# Designing a nanobody against a bacterial DUF3800 domain-containing protein

Target sequence: MYLVYCDESGDDGYPYYSSELFVLTSIYMHDLSWKQNYDKMVNFRRKLKRDYGFPIKLEFHTKAFLTDKKPYRQFNWTENEKKQILYDLFNFIASLDIKIINTIINKKKIISPDYRVLETAVTYGTQRIENDLNQYCDKCVYDNICSECNFLIITDEGRIGKMRKVTRKIQKINYIPSKYGNPYHKEVKRIIEDLLPKNSKESYFLQVSDAIAYIVYLHVLINFNKGKLPNRVANKININDIANLLGIIRNRINFKAGPQNEFGLVIYPR

Starting nanobody, numbered sequentially like the target rather than by an antibody scheme: QVQLVESGGGLVQAEGSLRLSCLVSGDTTLNHVLGWYRQAPGKQREFVARINGRDITYYADSVRGRFTISKDNSKKTLYLQMGSLQPEDTAVYYCRLTLDELYWGQGTQVTVSS

Here is the predicted structure of the unmutated complex.
């Protein structure tokens, strides 16, 4: 069975929004890899404490860290130290036995006023995960018990209500109307249980998804939408650093999900 | 339980040298992040120098090349060697130990006269 940790960057609002982009990042791992990945996590957090004084229990909230919000401001890291911490984080992410899918809704390209940002992002993200995992069930088709393609979704508490509504809708109703008026069912079959809430302060893997989501957000903002880095972020990293960070985790990206671009991004609308 | 006590401050003339010490007492080692910070009157406390658990050092741009941070694990003491002192270096100097929370010393005054 697979575990999926998902988090987002940007608001899901449309047609009224504060962010041009909505990014939904999913990292997923086989349950047999979970303890090994967790042990690497613990060792990485010990390294951050030893090298930078980053407390083990302090949440790594990447946007807040890069923009010098509380509580990060009190540690007085130099701009170069913050840049190096971010590189160390992405080198660590590259060491995990995980796969990554990044789904982006570019609101500047939306035409329809009815566009459902969150539903669209979750639908395409979960379909990409299921498509990747179905290959394992296809290999055990004659086995009466096949759990290799099933997955649980873990997400932050702060959006759990909206996420559950969308996911339940996707699981129950994936009818595709035919031109003859005979609908057929297209279901996401591999999601087990309702979405599980977890406090991101207590979940290192949600913090990994948060980090990736924010860097993907910045990458798409700059390279697809001609935006600028926030001033507080630009003091630490530049456009080349953002590309380098995505390049570091490249081996963990599921490129089959978005094969048409450098970092396998799943961007909608097209 | 963990306490930090700075010493070695005083009055010194411009271009002079001074060595600050910070004695760390309590149930801890120096294999953590330790640093020196300073606060001039009417200004915010600012970073001066830091040493990490691998003995890698970091310096503020204003002191690079003039100040050297070091430690002695056997004496549980952090040092700041200050050279080529200028009137702008006048401040209260604090040591800090980073564990699960921040531990500060009481500070020692450094005054650089022209």

All structures and binding outcomes here come from computer prediction, not from measurement.

## 1. Y58N

Q: Binder Y58, in CDR2, only grazes target E81. How does the variant Y58N compare with the starting sequence?

A: It ranks better and becomes the parent sequence. N58 forms a hydrogen bond with target E81. The compact amide probably presents a donor to the carboxylate more conveniently than the long tyrosine does.

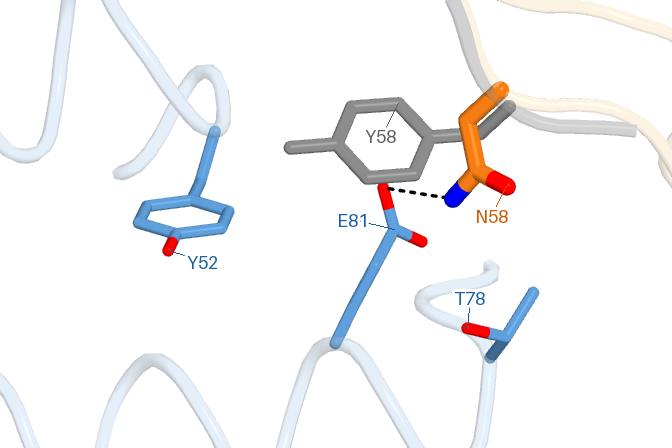
Y58N beside target Y52, T78 and E81, with the old side chain in gray, the new one in orange and target residues in blue. These views use one predicted model apiece and draw its polar contacts as dashes; the text counts only contacts that most of the models share.

## 2. L102R

Q: In CDR3, binder L102 rests against target Q74 and F75. What does L102R do?

A: Predicted binding is far weaker, so the parent sequence stays. The variant has no reliable pose to inspect. A long, charged arginine is probably a poor substitute for leucine's nonpolar fit against the phenylalanine.

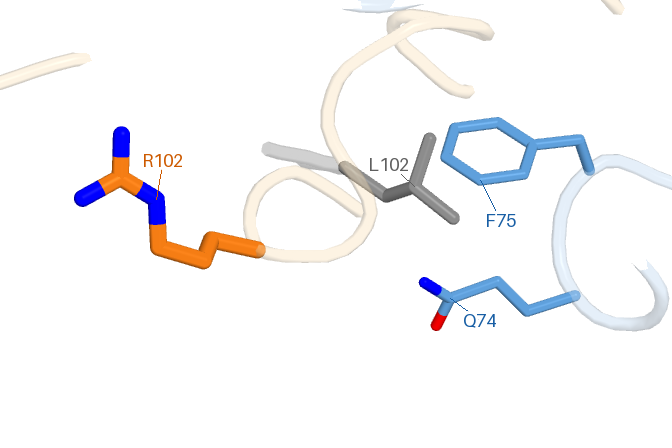
L102R laid onto the parent sequence's pose, with target Q74 and F75.

## 3. L102I

Q: What if the same leucine, lying against target Q74 and F75, becomes its isomer through L102I?

A: This variant also ranks far worse and is dropped. Its placement on the target is uncertain. Isoleucine is just as hydrophobic but branches closer to the backbone, which suggests that leucine's shape matters here.

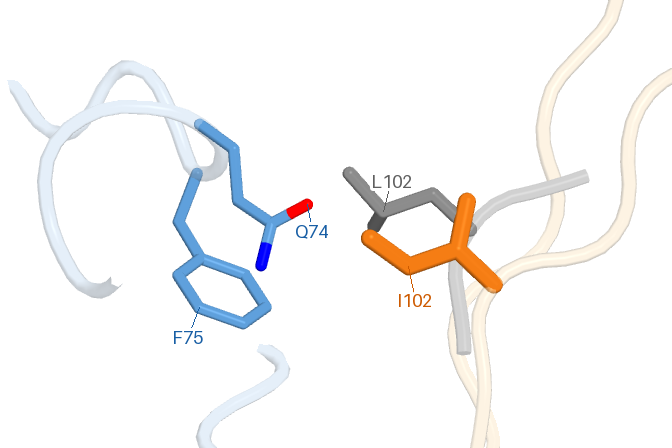
L102I with target Q74 and F75.

## 4. N58S+T98D

Q: Binder N58 hydrogen-bonds to target E81, and T98 in CDR3 sits against target G53. How does N58S+T98D fare?

A: It is expected to be a much weaker binder and is not kept. No dependable complex emerges. Serine may be too short to reach E81, and aspartate may put a charge into a close contact, but this pair cannot separate the effects.

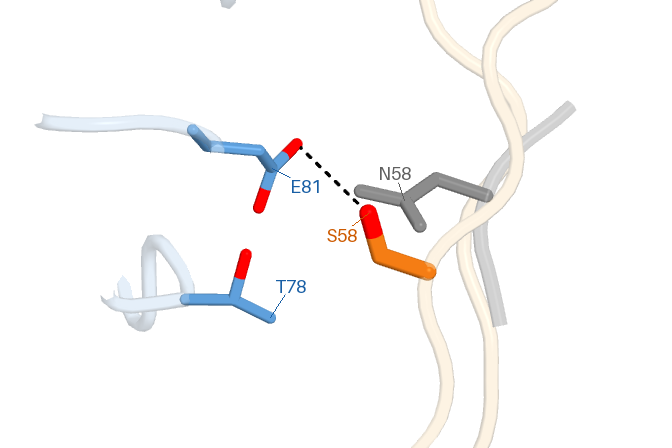
N58S with target T78 and E81.

## 5. R50W+R54M

Q: In CDR2, binder R50 hydrogen-bonds to the backbone of target N76 and forms a salt bridge with E81. Binder R54 pairs with target D51 while lying against the like-charged target R50. What follows from R50W+R54M?

A: The variant ranks far worse, leaving the parent sequence unchanged. The prediction settles on no clear pose. Neither hydrophobic side chain can form a salt bridge, a plausible cause, though each replacement's share is unknown.

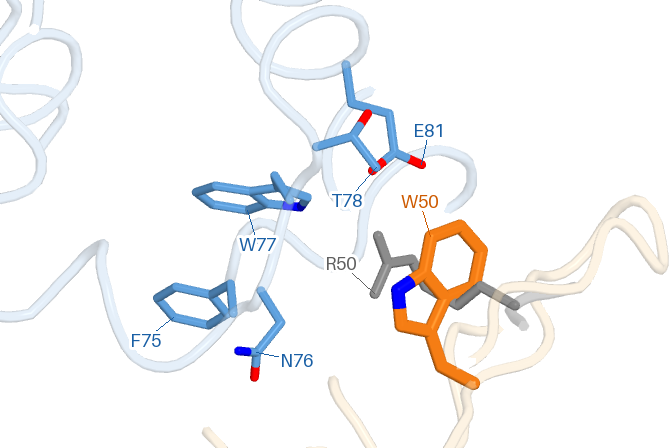
R50W with target F75, N76, W77, T78 and E81.

## 6. R54Q

Q: Binder R54 has both an opposite charge, target D51, and a like charge, target R50, nearby. How does the neutral replacement R54Q rank?

A: It ranks worse and is set aside, with no trustworthy pose. Glutamine removes both the attraction and the repulsion, so the result suggests that pairing with D51 is worth more than the nearby arginine costs.

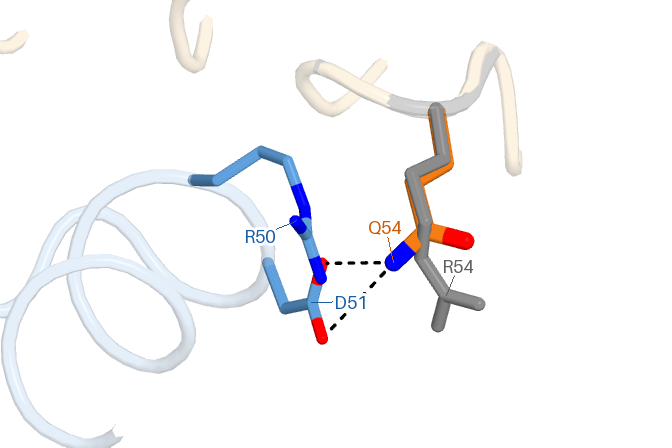
R54Q with target R50 and D51.

## 7. T98D

Q: Binder T98 contacts target G53. What happens with T98D alone?

A: Predicted binding is much weaker, and threonine stays. The pose is unresolved, but glycine offers no charged partner, so aspartate would probably shed water with little in return. This replacement is enough to account for the decline in variant 4, which leaves the effect of N58S unknown.

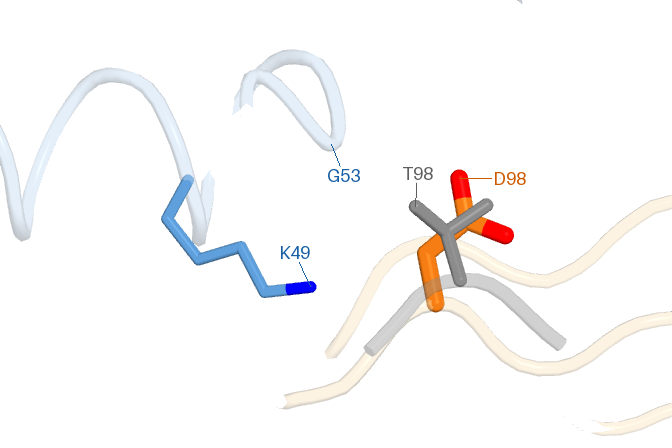
T98D with target K49 and G53.

## 8. R50K+G53P

Q: Binder R50 engages target E81 and the N76 backbone, while binder G53 in CDR2 shares a backbone hydrogen bond with target R50. Where does R50K+G53P rank?

A: Far worse than the parent sequence, which is retained. No binding position is predicted with confidence. Lysine keeps the charge but lacks arginine's broad hydrogen-bonding group, while proline restricts the backbone and has no amide hydrogen. Either or both could be responsible.

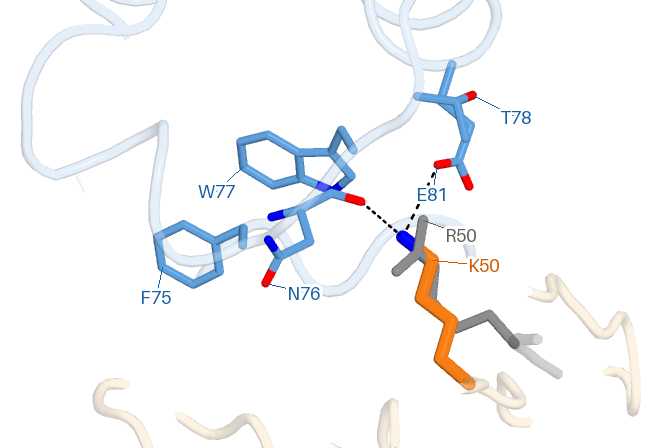
R50K with target F75, N76, W77, T78 and E81.

## 9. G53Q

Q: Binder G53 meets target R50 backbone to backbone. What is the effect of adding a side chain with G53Q?

A: The variant is expected to be a weaker binder and is discarded. Q53 leans against target R50, but the backbone hydrogen bond disappears. Glycine's small size and flexibility probably allow the close approach that this bond needs.

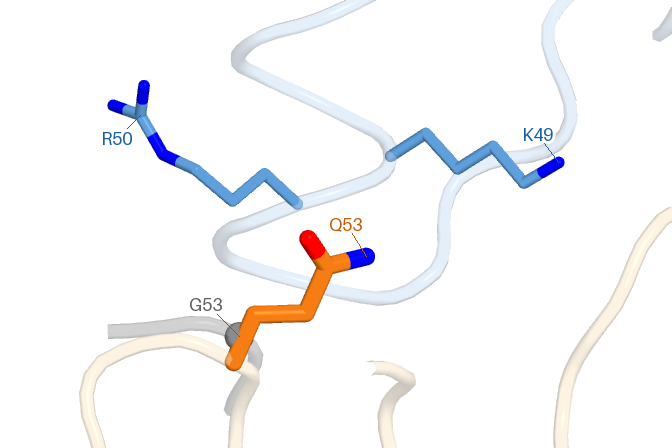
G53Q with target K49 and R50.

## 10. R54D

Q: Binder R54 forms a salt bridge with target D51 and lies against target R50. How does reversing its charge with R54D turn out?

A: It ranks far worse, so arginine remains. There is no credible pose. Aspartate could in principle pair with target R50, but it may instead repel D51. That reading fits a larger decline than neutral glutamine produces.

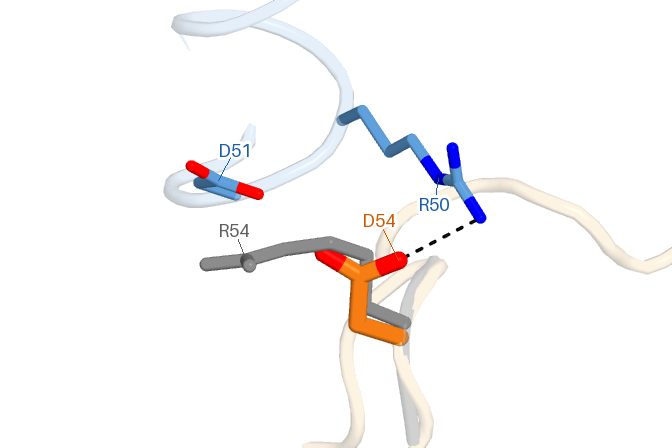
R54D with target R50 and D51.

## 11. E101Y

Q: Binder E101, in CDR3, makes no lasting contact with the target. What does E101Y change?

A: Predicted binding is stronger, and this variant becomes the parent sequence. Y101 lies against target K57, whose long aliphatic chain can suit an aromatic ring. Binder T98 also gains contact with target P55, and binder L99 forms a backbone hydrogen bond with target I56.

Elsewhere, framework F47 shifts from target T78 to N76, framework Y37 loses N76, and binder N58 loses its bond to target E81. The benefit probably comes from seating CDR3 more fully along the target's P55 to K57 loop.

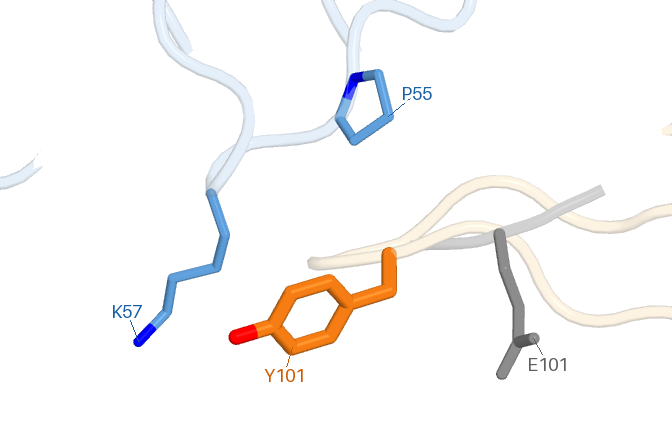
E101Y with target P55 and K57.

## 12. N58R

Q: Binder N58 now only brushes target E81. How does N58R compare?

A: It ranks better and is carried forward as the parent sequence. R58 hydrogen-bonds to the backbone of target N76 and rests on T78. Arginine's length probably lets it reach a loop that asparagine cannot, and its charge should suit the neighborhood of E81.

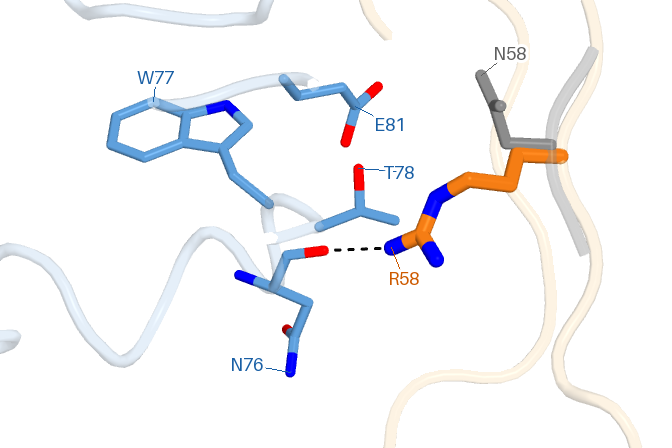
N58R with target N76, W77, T78 and E81.

## 13. D100L

Q: In the current parent sequence, binder D100 in CDR3 lies against target K57 and shares a backbone hydrogen bond with it. What comes of D100L?

A: Predicted binding is weaker, so D100 is kept. L100 packs and makes backbone hydrogen bonds with both target I56 and K57, and binder H32 gains a hydrogen bond to target K49. These added contacts do not explain the decline. Losing a negative charge near target K49 and K57 is one possible cause.

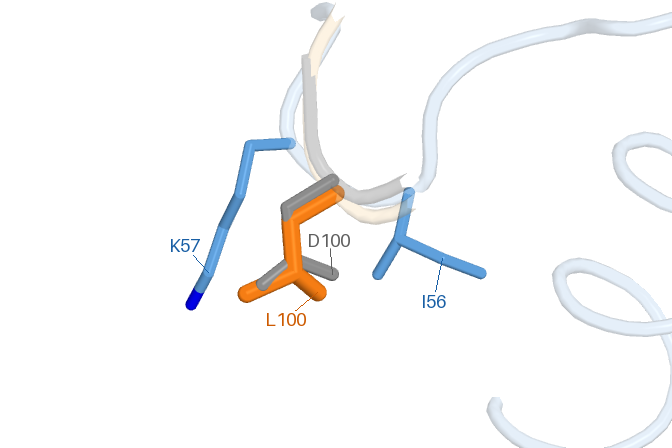
D100L with target I56 and K57.

## 14. T29D+H32N

Q: In CDR1, binder T29 has no persistent target contact, and H32 just reaches target K49. How does T29D+H32N do?

A: It is expected to be a stronger binder and takes over as the parent sequence. N32 hydrogen-bonds to target K49, while D29 still makes no regular contact. Binder R54 also no longer lies against the like-charged target R50. The new bond, reduced repulsion and added negative charge may all help, so neither replacement can be credited alone.

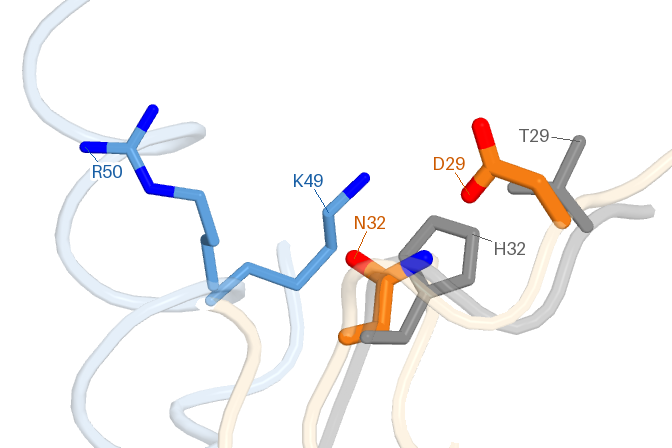
H32N and T29D with target K49 and R50.

## 15. R54Y

Q: Binder R54 now packs against target D51 as well as forming a salt bridge with it. What is the result of R54Y?

A: The variant ranks worse and is not adopted. Y54 hardly reaches D51, and binder N52 loses its packing against that residue too. Together with the glutamine and aspartate variants, this suggests that the position depends on a positive charge reaching D51.

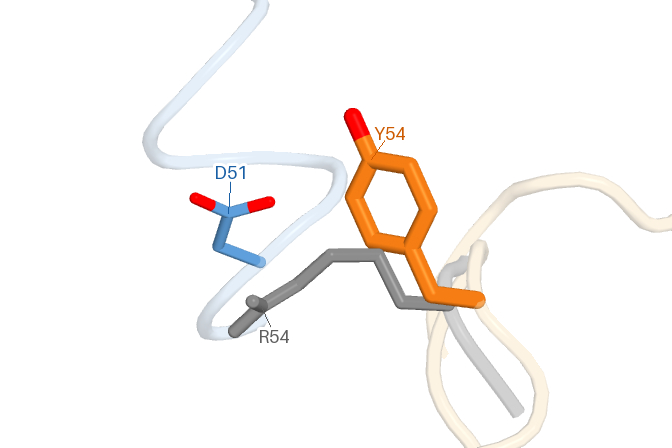
R54Y with target D51.

## 16. N52Y

Q: Binder N52, in CDR2, sits against target D51 and hydrogen-bonds to its backbone. How does N52Y fare?

A: Predicted binding is far weaker, and the parent sequence stands. The variant cannot be placed reliably on the target. Tyrosine is probably too bulky here, and its distant hydroxyl is unlikely to reproduce the bond made by the short amide.

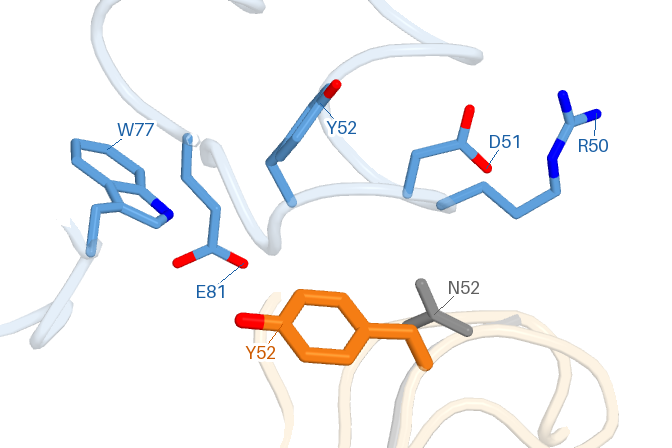
N52Y laid onto the parent sequence's pose, with target R50, D51, Y52, W77 and E81.

## 17. L99V

Q: Binder L99, in CDR3, makes a backbone hydrogen bond with target I56. What does L99V do?

A: It ranks worse, so leucine stays. V99 keeps the backbone bond, and the contacts at this position offer no explanation. Binder R54 does come close to target R50 again, so a small shift that restores this repulsion may contribute.

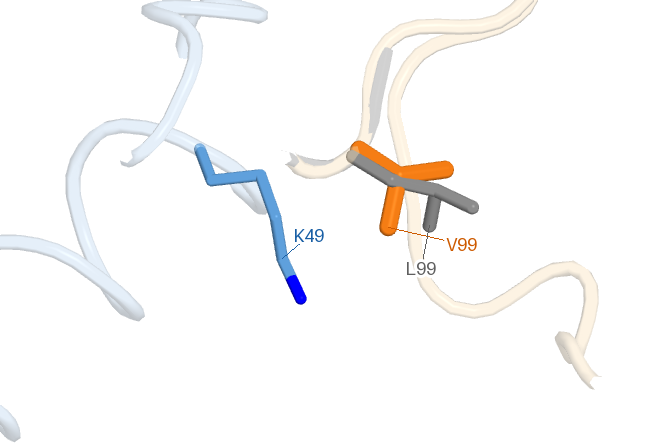
L99V with target K49.

## The resulting design and what the target wants

The best design overall is variant 14, which carries T29D+H32N+Y58R+E101Y relative to the start. It ranks far better than the starting sequence, and its interface is predicted with confidence.

Final sequence: QVQLVESGGGLVQAEGSLRLSCLVSGDTDLNNVLGWYRQAPGKQREFVARINGRDITRYADSVRGRFTISKDNSKKTLYLQMGSLQPEDTAVYYCRLTLDYLYWGQGTQVTVSS

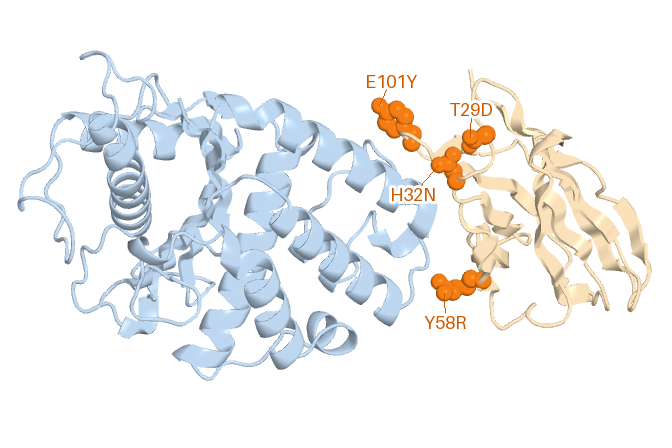
The whole final complex, with the target in pale blue, the binder in pale orange and side chains that differ from the start as orange spheres.

In CDR2, the predictions favor long, positive side chains facing the target's acidic residues. Binder R54 pairs with target D51, and binder R50 and R58 both pair with target E81 in the final complex. Binder R50 also bonds to the backbone of target F75 and N76, though it is never replaced on its own. Binder positions 52 and 53 favor small residues, asparagine and glycine, that hydrogen-bond to the backbone of target D51 and R50.

In CDR3, the predictions favor a close fit along the target's G53 to K57 loop: uncharged T98 against target G53 and P55, backbone bonds from L99 and D100, and aromatic Y101 against target K57. Binder L102 fits against target P55, Q74 and F75, while binder R96 bonds to the Q74 backbone. In CDR1, binder N32 offers a polar partner to target K49, with its benefit seen only alongside D29.

The predictions disfavor removing or reversing the charge at binder position 54, adding bulk at 52 or 53, placing aspartate at 98 and exchanging D100 for leucine. Even conservative replacements of the binder's leucines at 99 and 102 rank worse, so matching shape appears to matter as well as matching chemistry.